Nanobody mutations against a peptidase S24/S26A/S26B/S26C domain-containing protein from Pseudomonadota

Target sequence: MINVGSDHVLIDRMLVAEPSRTVIISIKGDSMMDAGLIDGDNIVVKREEIYKSGDIVVAIVDGDFTVKYLAKDAQGFYLKPGNQAYDDIRAKQEMKIFGLVTGSFRVY

Starting nanobody, numbered sequentially rather than by an antibody scheme: EVQLVESGGGLVQTGDSLRLSCAASGSISSNDTVAWFRQAPGKQRELVARVSSDGSTKYADFAKVRFTISRDTAKQTVYLQMSSLRPEDTAVYYCAVINRYYSYWGQGTQVTVSS

Co-folded model of the target and the binder:
Amino acid sequence: MINVGSDHVLIDRMLVAEPSRTVIISIKGDSMMDAGLIDGDNIVVKREEIYKSGDIVVAIVDGDFTVKYLAKDAQGFYLKPGNQAYDDIRAKQEMKIFGLVTGSFRVY
Amino acid sequence: EVQLVESGGGLVQTGDSLRLSCAASGSISSNDTVAWFRQAPGKQRELVARVSSDGSTKYADFAKVRFTISRDTAKQTVYLQMSSLRPEDTAVYYCAVINRYYSYWGQGTQVTVSS
């Protein structure tokens, strides 16, 4: 058992295996509904060195943070929403991946 | 918030034309994306056509020749002109408005194409 900031909440190991590389982010909007992520959810984001197609990532595209699937085609990596209402996203200038989404939780 | 109401659906015959309308009761920004989707019984909802904020259009393969999406910003209305209708086009047609964070949907209008 390891303390992650409180004596009374110990489900933390399922969600945050590596605290030094992990942050919690609240999401806004409905672009990842098909992944089960809704407006206001908290996502667990782990910084990694390598990301692959199919990962749910937090990315920075032309200066803006977004949560999407990472996808790849002949032209390279791009971001794919988990909601058919939205178009795929390709950076005009730059795309950086902030981290891998490894879990989520919802507070009512 | 944007409320959307589709109209113009109905029962038509193969080969007919039909124009769907989507009236918005809130503000649609010229920067929002507007789109039509359809859902046939037992099928997943699929894109028919969209107009992005920069004016560019995208059509599903089945719609590229036969359907035209347009918008009238003065009337806050989105249209889908459908021609050469076939039984495979039978579905509930939904209007959508998509901004940076949220998608808004109408209740749908039924289009039924008989042989």

All structures and binding effects here are computed, and only experiments could confirm them.

1. The p.Ile98Pro and p.Ser103Thr mutant is assessed, and the predicted verdict is beneficial. In CDR3, Pro98 rests against target Ala85 and Tyr86 as isoleucine did, and may stiffen the loop. Thr103 keeps serine's hydrogen bonds to target Asp30 and adds one to Asn83, but leaves Tyr86. Elsewhere, binder Thr33 engages target Asp87 and binder Leu47 meets target Gln84, while binder Arg45 loses its bond to Gln84. Neither mutation can take sole credit, and both enter the parent sequence.

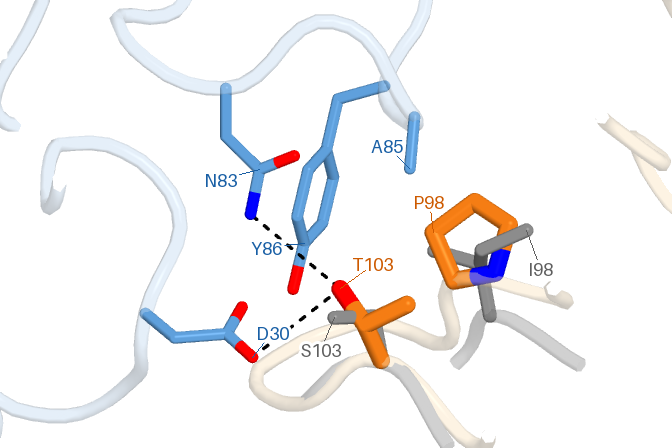
p.Ile98Pro and p.Ser103Thr beside target Asp30, Asn83, Ala85 and Tyr86, with old side chains gray, new ones orange and target residues blue. Only one of the repeated predictions is pictured each time, with dashes for its possible hydrogen bonds; the discussion ignores those that don't recur across predictions.

2. Carrying p.Arg50Phe and p.Ser52Arg, the binder is predicted to bind far more weakly than the parent sequence. In the parent's CDR2, Arg50 forms a salt bridge with target Asp87 and a hydrogen bond to the Gln84 backbone, while Ser52 also bonds to Asp87. Phenylalanine can make neither of Arg50's polar links, and arginine may be too long for position 52. The mutant has no reliable placement on the target and is dropped.

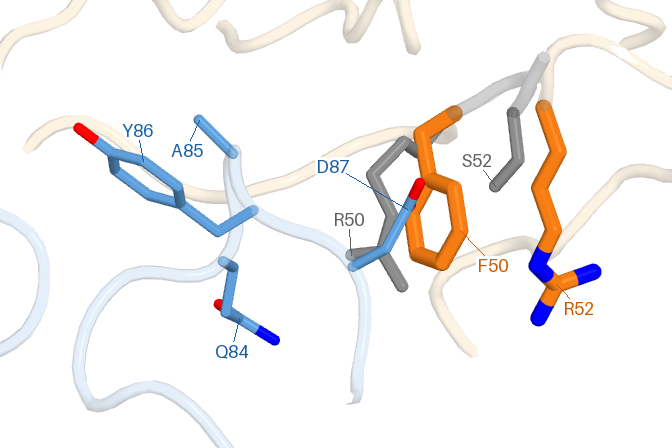
p.Arg50Phe and p.Ser52Arg overlaid on the parent's pose, near target Gln84, Ala85, Tyr86 and Asp87.

3. If you make p.Lys58Tyr and p.Thr103Glu, predicted binding goes down sharply. Binder Lys58, in CDR2, only grazes target Gln84, whereas Thr103 hydrogen-bonds to target Asp30 and Asn83. Glutamate would replace a hydroxyl with a negative charge beside Asp30, so repulsion is a plausible cause, though the tyrosine may contribute. No convincing complex emerges, and the parent sequence stays.

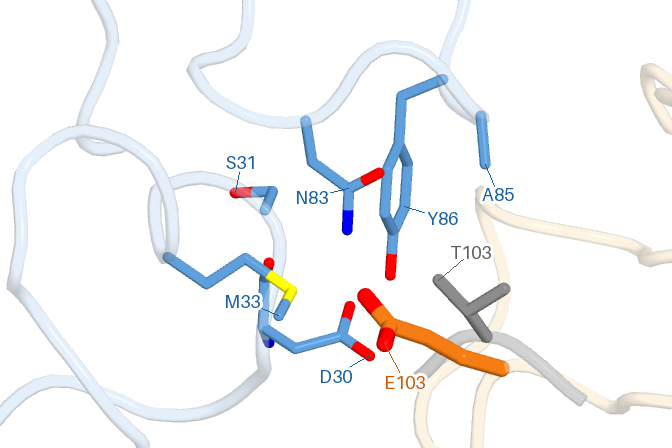
p.Thr103Glu overlaid on the parent's pose, near target Asp30, Asn83 and Tyr86.

4. For p.Arg50Lys with p.Pro98Phe, the computed verdict is strongly detrimental. Lysine preserves the positive charge facing target Asp87, whereas phenylalanine puts a large ring where compact Pro98 meets target Ala85 and Tyr86. Crowding at 98 seems the likelier problem, but the binding mode is too uncertain to show it. The pair is discarded.

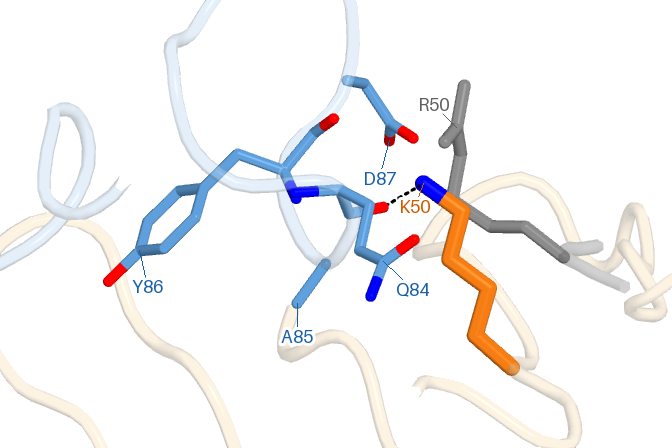
p.Arg50Lys beside target Gln84, Ala85, Tyr86 and Asp87.

5. With p.Thr33Lys and p.Tyr102Trp, the binder's modelled binding is greatly impaired relative to the parent sequence. In CDR1, Lys33 trades threonine's hydrogen bond to target Asp87 for a salt bridge. In CDR3, Trp102 keeps its backbone bond to target Tyr86, but shifts from Gly29 to Asp30 and lacks tyrosine's hydrogen bond to Asp39. Binder Arg50 also loses touch with target Ala85 and Tyr86. These losses may outweigh the new charge pair, and neither mutation is kept.

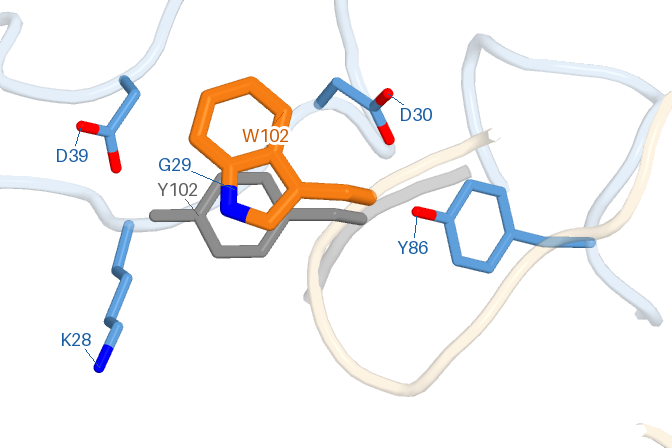
p.Tyr102Trp beside target Lys28, Gly29, Asp30, Asp39 and Tyr86.

6. Make p.Arg50Lys and p.Asn99Val, and expected binding goes up. Lys50 retains the salt bridge to target Asp87 and the bond to the Gln84 backbone, and exchanges arginine's packing against Ala85 and Tyr86 for a bond to the Tyr86 backbone. In CDR3, Asn99 only brushed target Tyr86 and Val99 has no lasting contact, so any effect there is probably indirect. This becomes the parent sequence, and its tolerance of lysine points to Phe98 as the trouble in mutant 4.

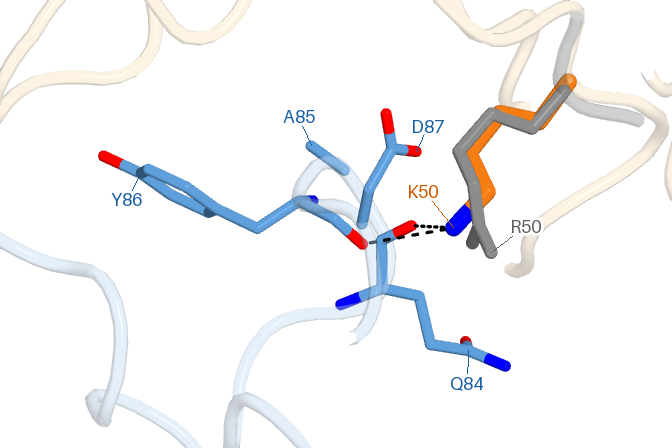
p.Arg50Lys beside target Gln84, Ala85, Tyr86 and Asp87.

7. The p.Thr33Ser and p.Lys50Arg mutant is evaluated, and the predicted verdict is inconsequential. Binder Ser33 still hydrogen-bonds to target Asp87 but, lacking the methyl group, no longer nestles against it. Arg50 keeps the salt bridge and regains its packing with target Ala85 and Tyr86, at the cost of the Tyr86 backbone bond. Both swaps conserve the polar chemistry facing Asp87, and the parent sequence stands.

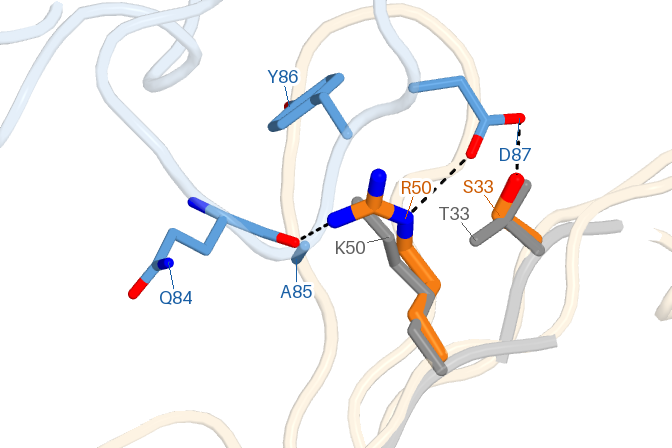
p.Thr33Ser and p.Lys50Arg beside target Gln84, Ala85, Tyr86 and Asp87.

8. Carrying p.Thr33Ser and p.Arg100Gly, the binder is essentially unchanged in predicted binding. Ser33 again holds the hydrogen bond to target Asp87, and binder Lys50 gains contact with target Ala85. CDR3 Arg100 paired with target Asp64 in the starting design, but in the parent sequence it merely skims Tyr86, as glycine now does. Its side chain appears dispensable, though neither mutation is adopted.

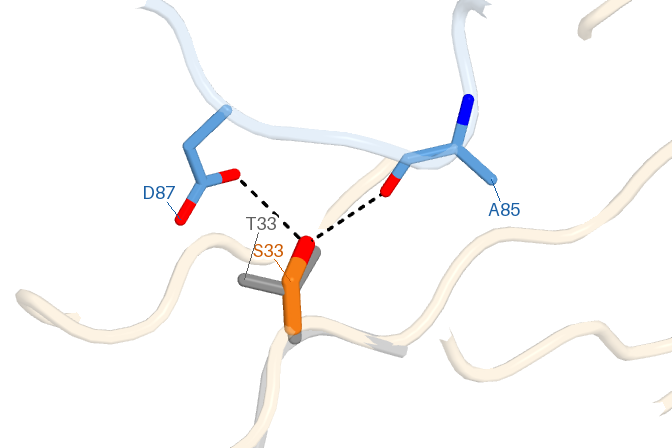
p.Thr33Ser beside target Ala85 and Asp87.

9. If you make p.Lys50Arg alone, computed binding stays about level. Arginine again swaps the bond to the target's Tyr86 backbone for packing against Ala85 and Tyr86, keeping the links to Gln84 and Asp87. Either long, positive side chain seems to serve, which suggests that the gain in mutant 6 owes more to Val99. Lys50 remains.

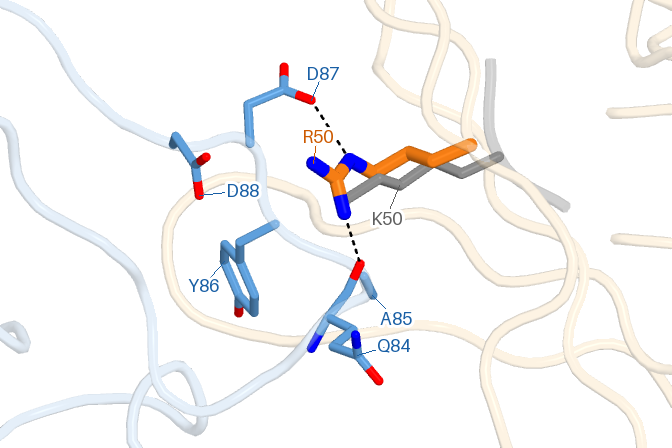
p.Lys50Arg beside target Gln84, Ala85, Tyr86, Asp87 and Asp88.

10. For p.Lys50Ala, the predicted verdict is severely detrimental. Alanine can neither pair with target Asp87 nor reach the backbone of Gln84 and Tyr86, and the binder no longer settles into a credible position. As a lone mutation, it singles out binder position 50 as an anchor, probably through length, charge and hydrogen bonding together. It is rejected.

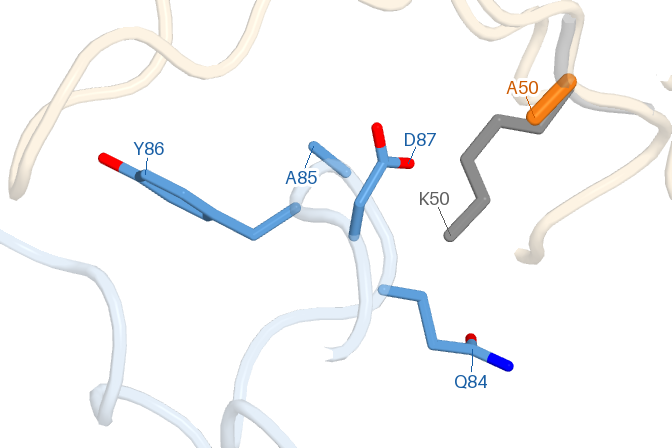
p.Lys50Ala overlaid on the parent's pose, near target Gln84, Ala85, Tyr86 and Asp87.

11. With p.Thr33Pro, the binder is expected to bind about as well as the parent sequence. Proline lies against target Asp87 but cannot hydrogen-bond to it. Binder Lys50 loses its salt bridge to Asp87 and gains contact with Ala85, while binder Ser53 bonds to Asp87 through both backbone and side chain. The new bonds may offset the losses, implying that Asp87 can be held in different ways. Thr33 stays.

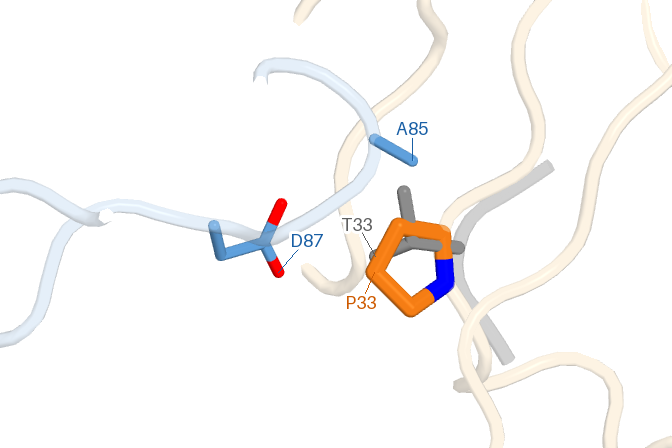
p.Thr33Pro beside target Ala85 and Asp87.

12. Make p.Tyr101Leu and p.Thr103Gly, and modelled binding falls steeply. In the parent's CDR3, Tyr101 leans on target Lys28 and uses its backbone to bond with Asp30 and Tyr86. Leucine removes the aromatic ring, while glycine removes the Thr103 hydroxyl that serves target Asp30 and Asn83 and may loosen the loop. With no dependable complex to inspect, the two effects cannot be separated. Neither is carried forward.

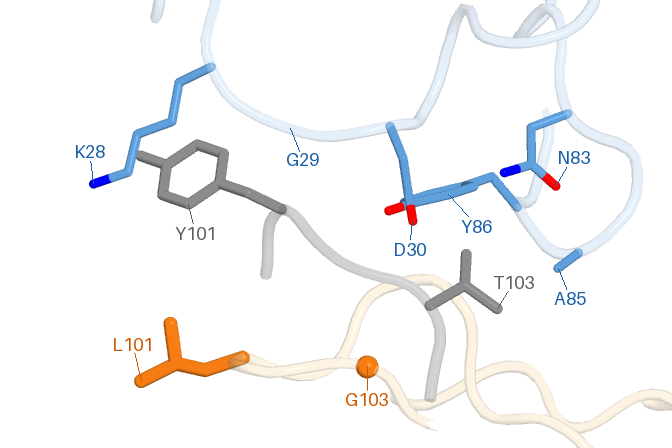
p.Tyr101Leu and p.Thr103Gly overlaid on the parent's pose, near target Lys28, Asp30, Asn83 and Tyr86.

13. The p.Asn31Ser mutant is assessed, and the computed verdict is inconsequential. Neither side chain at this CDR1 position makes persistent contact with the target, so exchanging one small, neutral, polar residue for another presumably disturbs little. The parent sequence keeps Asn31.

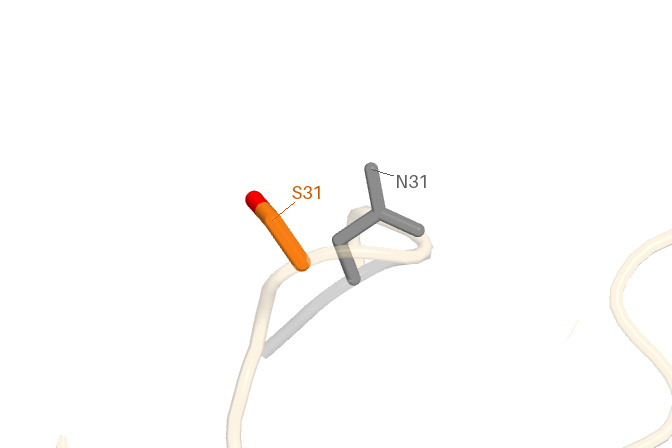
p.Asn31Ser, with no target residue near enough to draw.

14. Carrying p.Pro98Phe and p.Tyr102Leu, the binder is heavily impaired in predicted binding. Phe98 again brings bulk to the spot facing target Ala85 and Tyr86. Leu102 lacks both the ring that lies against target Gly29 and Asp39 and the hydroxyl that bonds to Asp39. Either could explain why no trustworthy binding mode is found, and both are dropped.

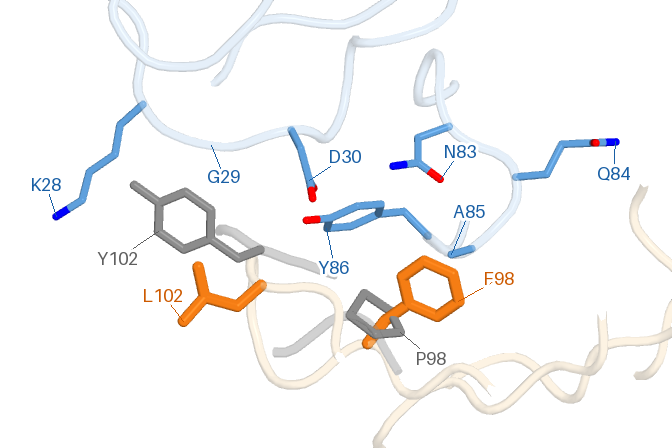
p.Pro98Phe and p.Tyr102Leu overlaid on the parent's pose, near target Gly29, Asp30, Ala85 and Tyr86.

15. If you make p.Asp32Asn, predicted binding goes up. This CDR1 residue has no stable contact with the target before or after, so contacts do not explain the gain. Removing a negative charge may ease longer-range repulsion from the target's aspartates, such as Asp87, which the neighboring binder Thr33 touches. Asn32 joins the parent sequence.

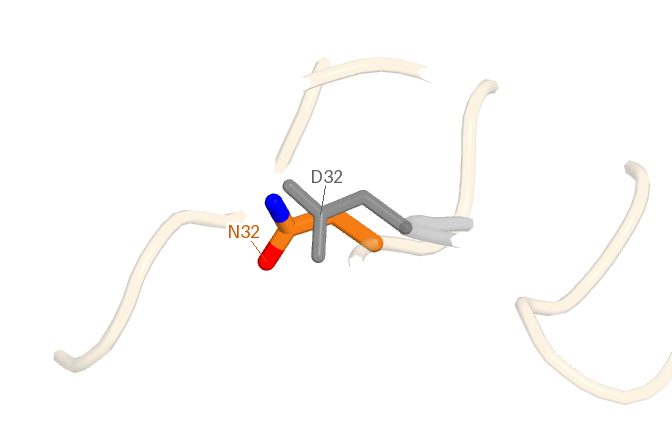
p.Asp32Asn, with no target residue near enough to draw.

16. For p.Tyr102Ile, the modelled verdict is detrimental. Binder Ile102 retains the backbone bond to target Tyr86 but loses the packing against Gly29 and Asp39 and the hydrogen bond to Asp39. This single mutation suggests that the ring and its hydroxyl matter, consistent with the tryptophan and leucine mutants. Tyr102 is retained.

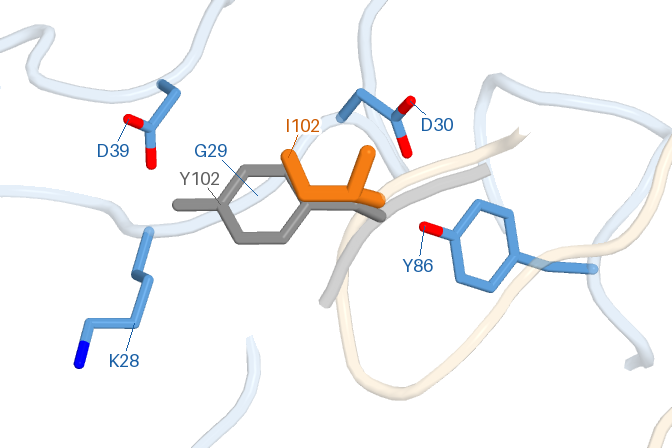
p.Tyr102Ile beside target Lys28, Gly29, Asp30, Asp39 and Tyr86.

17. With p.Pro98Ala and p.Thr103Asp, the binder is predicted to bind much more weakly than the parent sequence. Alanine offers target Ala85 and Tyr86 less surface than proline and frees the CDR3 backbone. Aspartate, like glutamate in mutant 3, would set a negative charge against target Asp30. Both may contribute to the lack of a well-defined complex, and neither is kept.

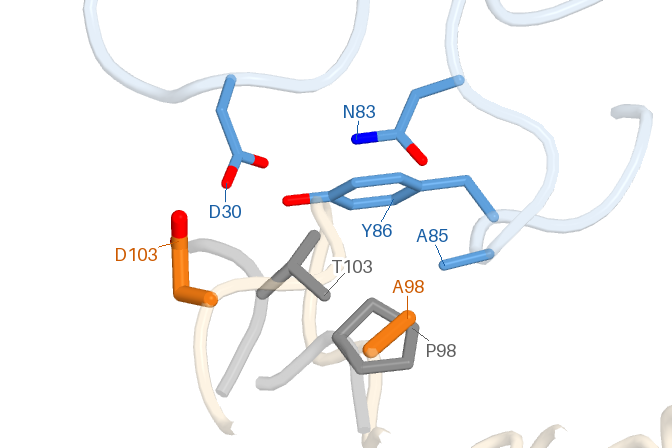
p.Pro98Ala and p.Thr103Asp overlaid on the parent's pose, near target Asp30, Asn83, Ala85 and Tyr86.

The best design overall is mutant 15, which carries p.Asp32Asn, p.Arg50Lys, p.Ile98Pro, p.Asn99Val and p.Ser103Thr. It is predicted to bind far better than the starting nanobody, with moderate confidence in the modelled interface.

Final sequence: EVQLVESGGGLVQTGDSLRLSCAASGSISSNNTVAWFRQAPGKQRELVAKVSSDGSTKYADFAKVRFTISRDTAKQTVYLQMSSLRPEDTAVYYCAVPVRYYTYWGQGTQVTVSS

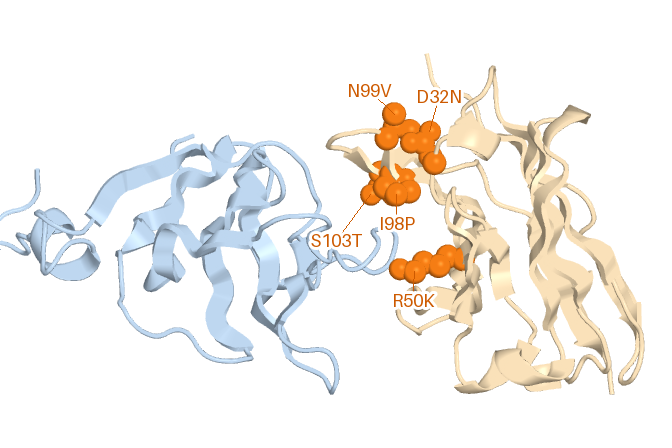
The final complex, with the target pale blue, the binder pale orange and side chains that differ from the start as orange spheres.

The predictions favor a binder that grips the target's loop residues Lys28 to Asp30, Asp39 and Asn83 to Asp87. Binder position 50 needs a long, positive side chain, lysine or arginine, to reach the target's Gln84 backbone and Asp87. Ser52 and a small residue at 33 (threonine, serine or proline) support it at Asp87, while framework Phe37 and Leu47 rest against target Gln84.

In CDR3, the models favor tyrosine at 102 for target Gly29 and Asp39. They also support compact proline at 98 against target Ala85 and Tyr86, tyrosine at 101 against Lys28, and a small hydroxyl-bearing residue at 103 for Asp30 and Asn83, although these positions are only ever changed in pairs. Asn32, and probably Val99, help without steady target contact, while positions 31 and 100 appear tolerant.

The predictions argue against truncating binder position 50 or replacing Tyr102. Less certainly, they disfavor aromatic side chains at 50 or 98, long basic ones at 33 or 52, and an acid or glycine at 103.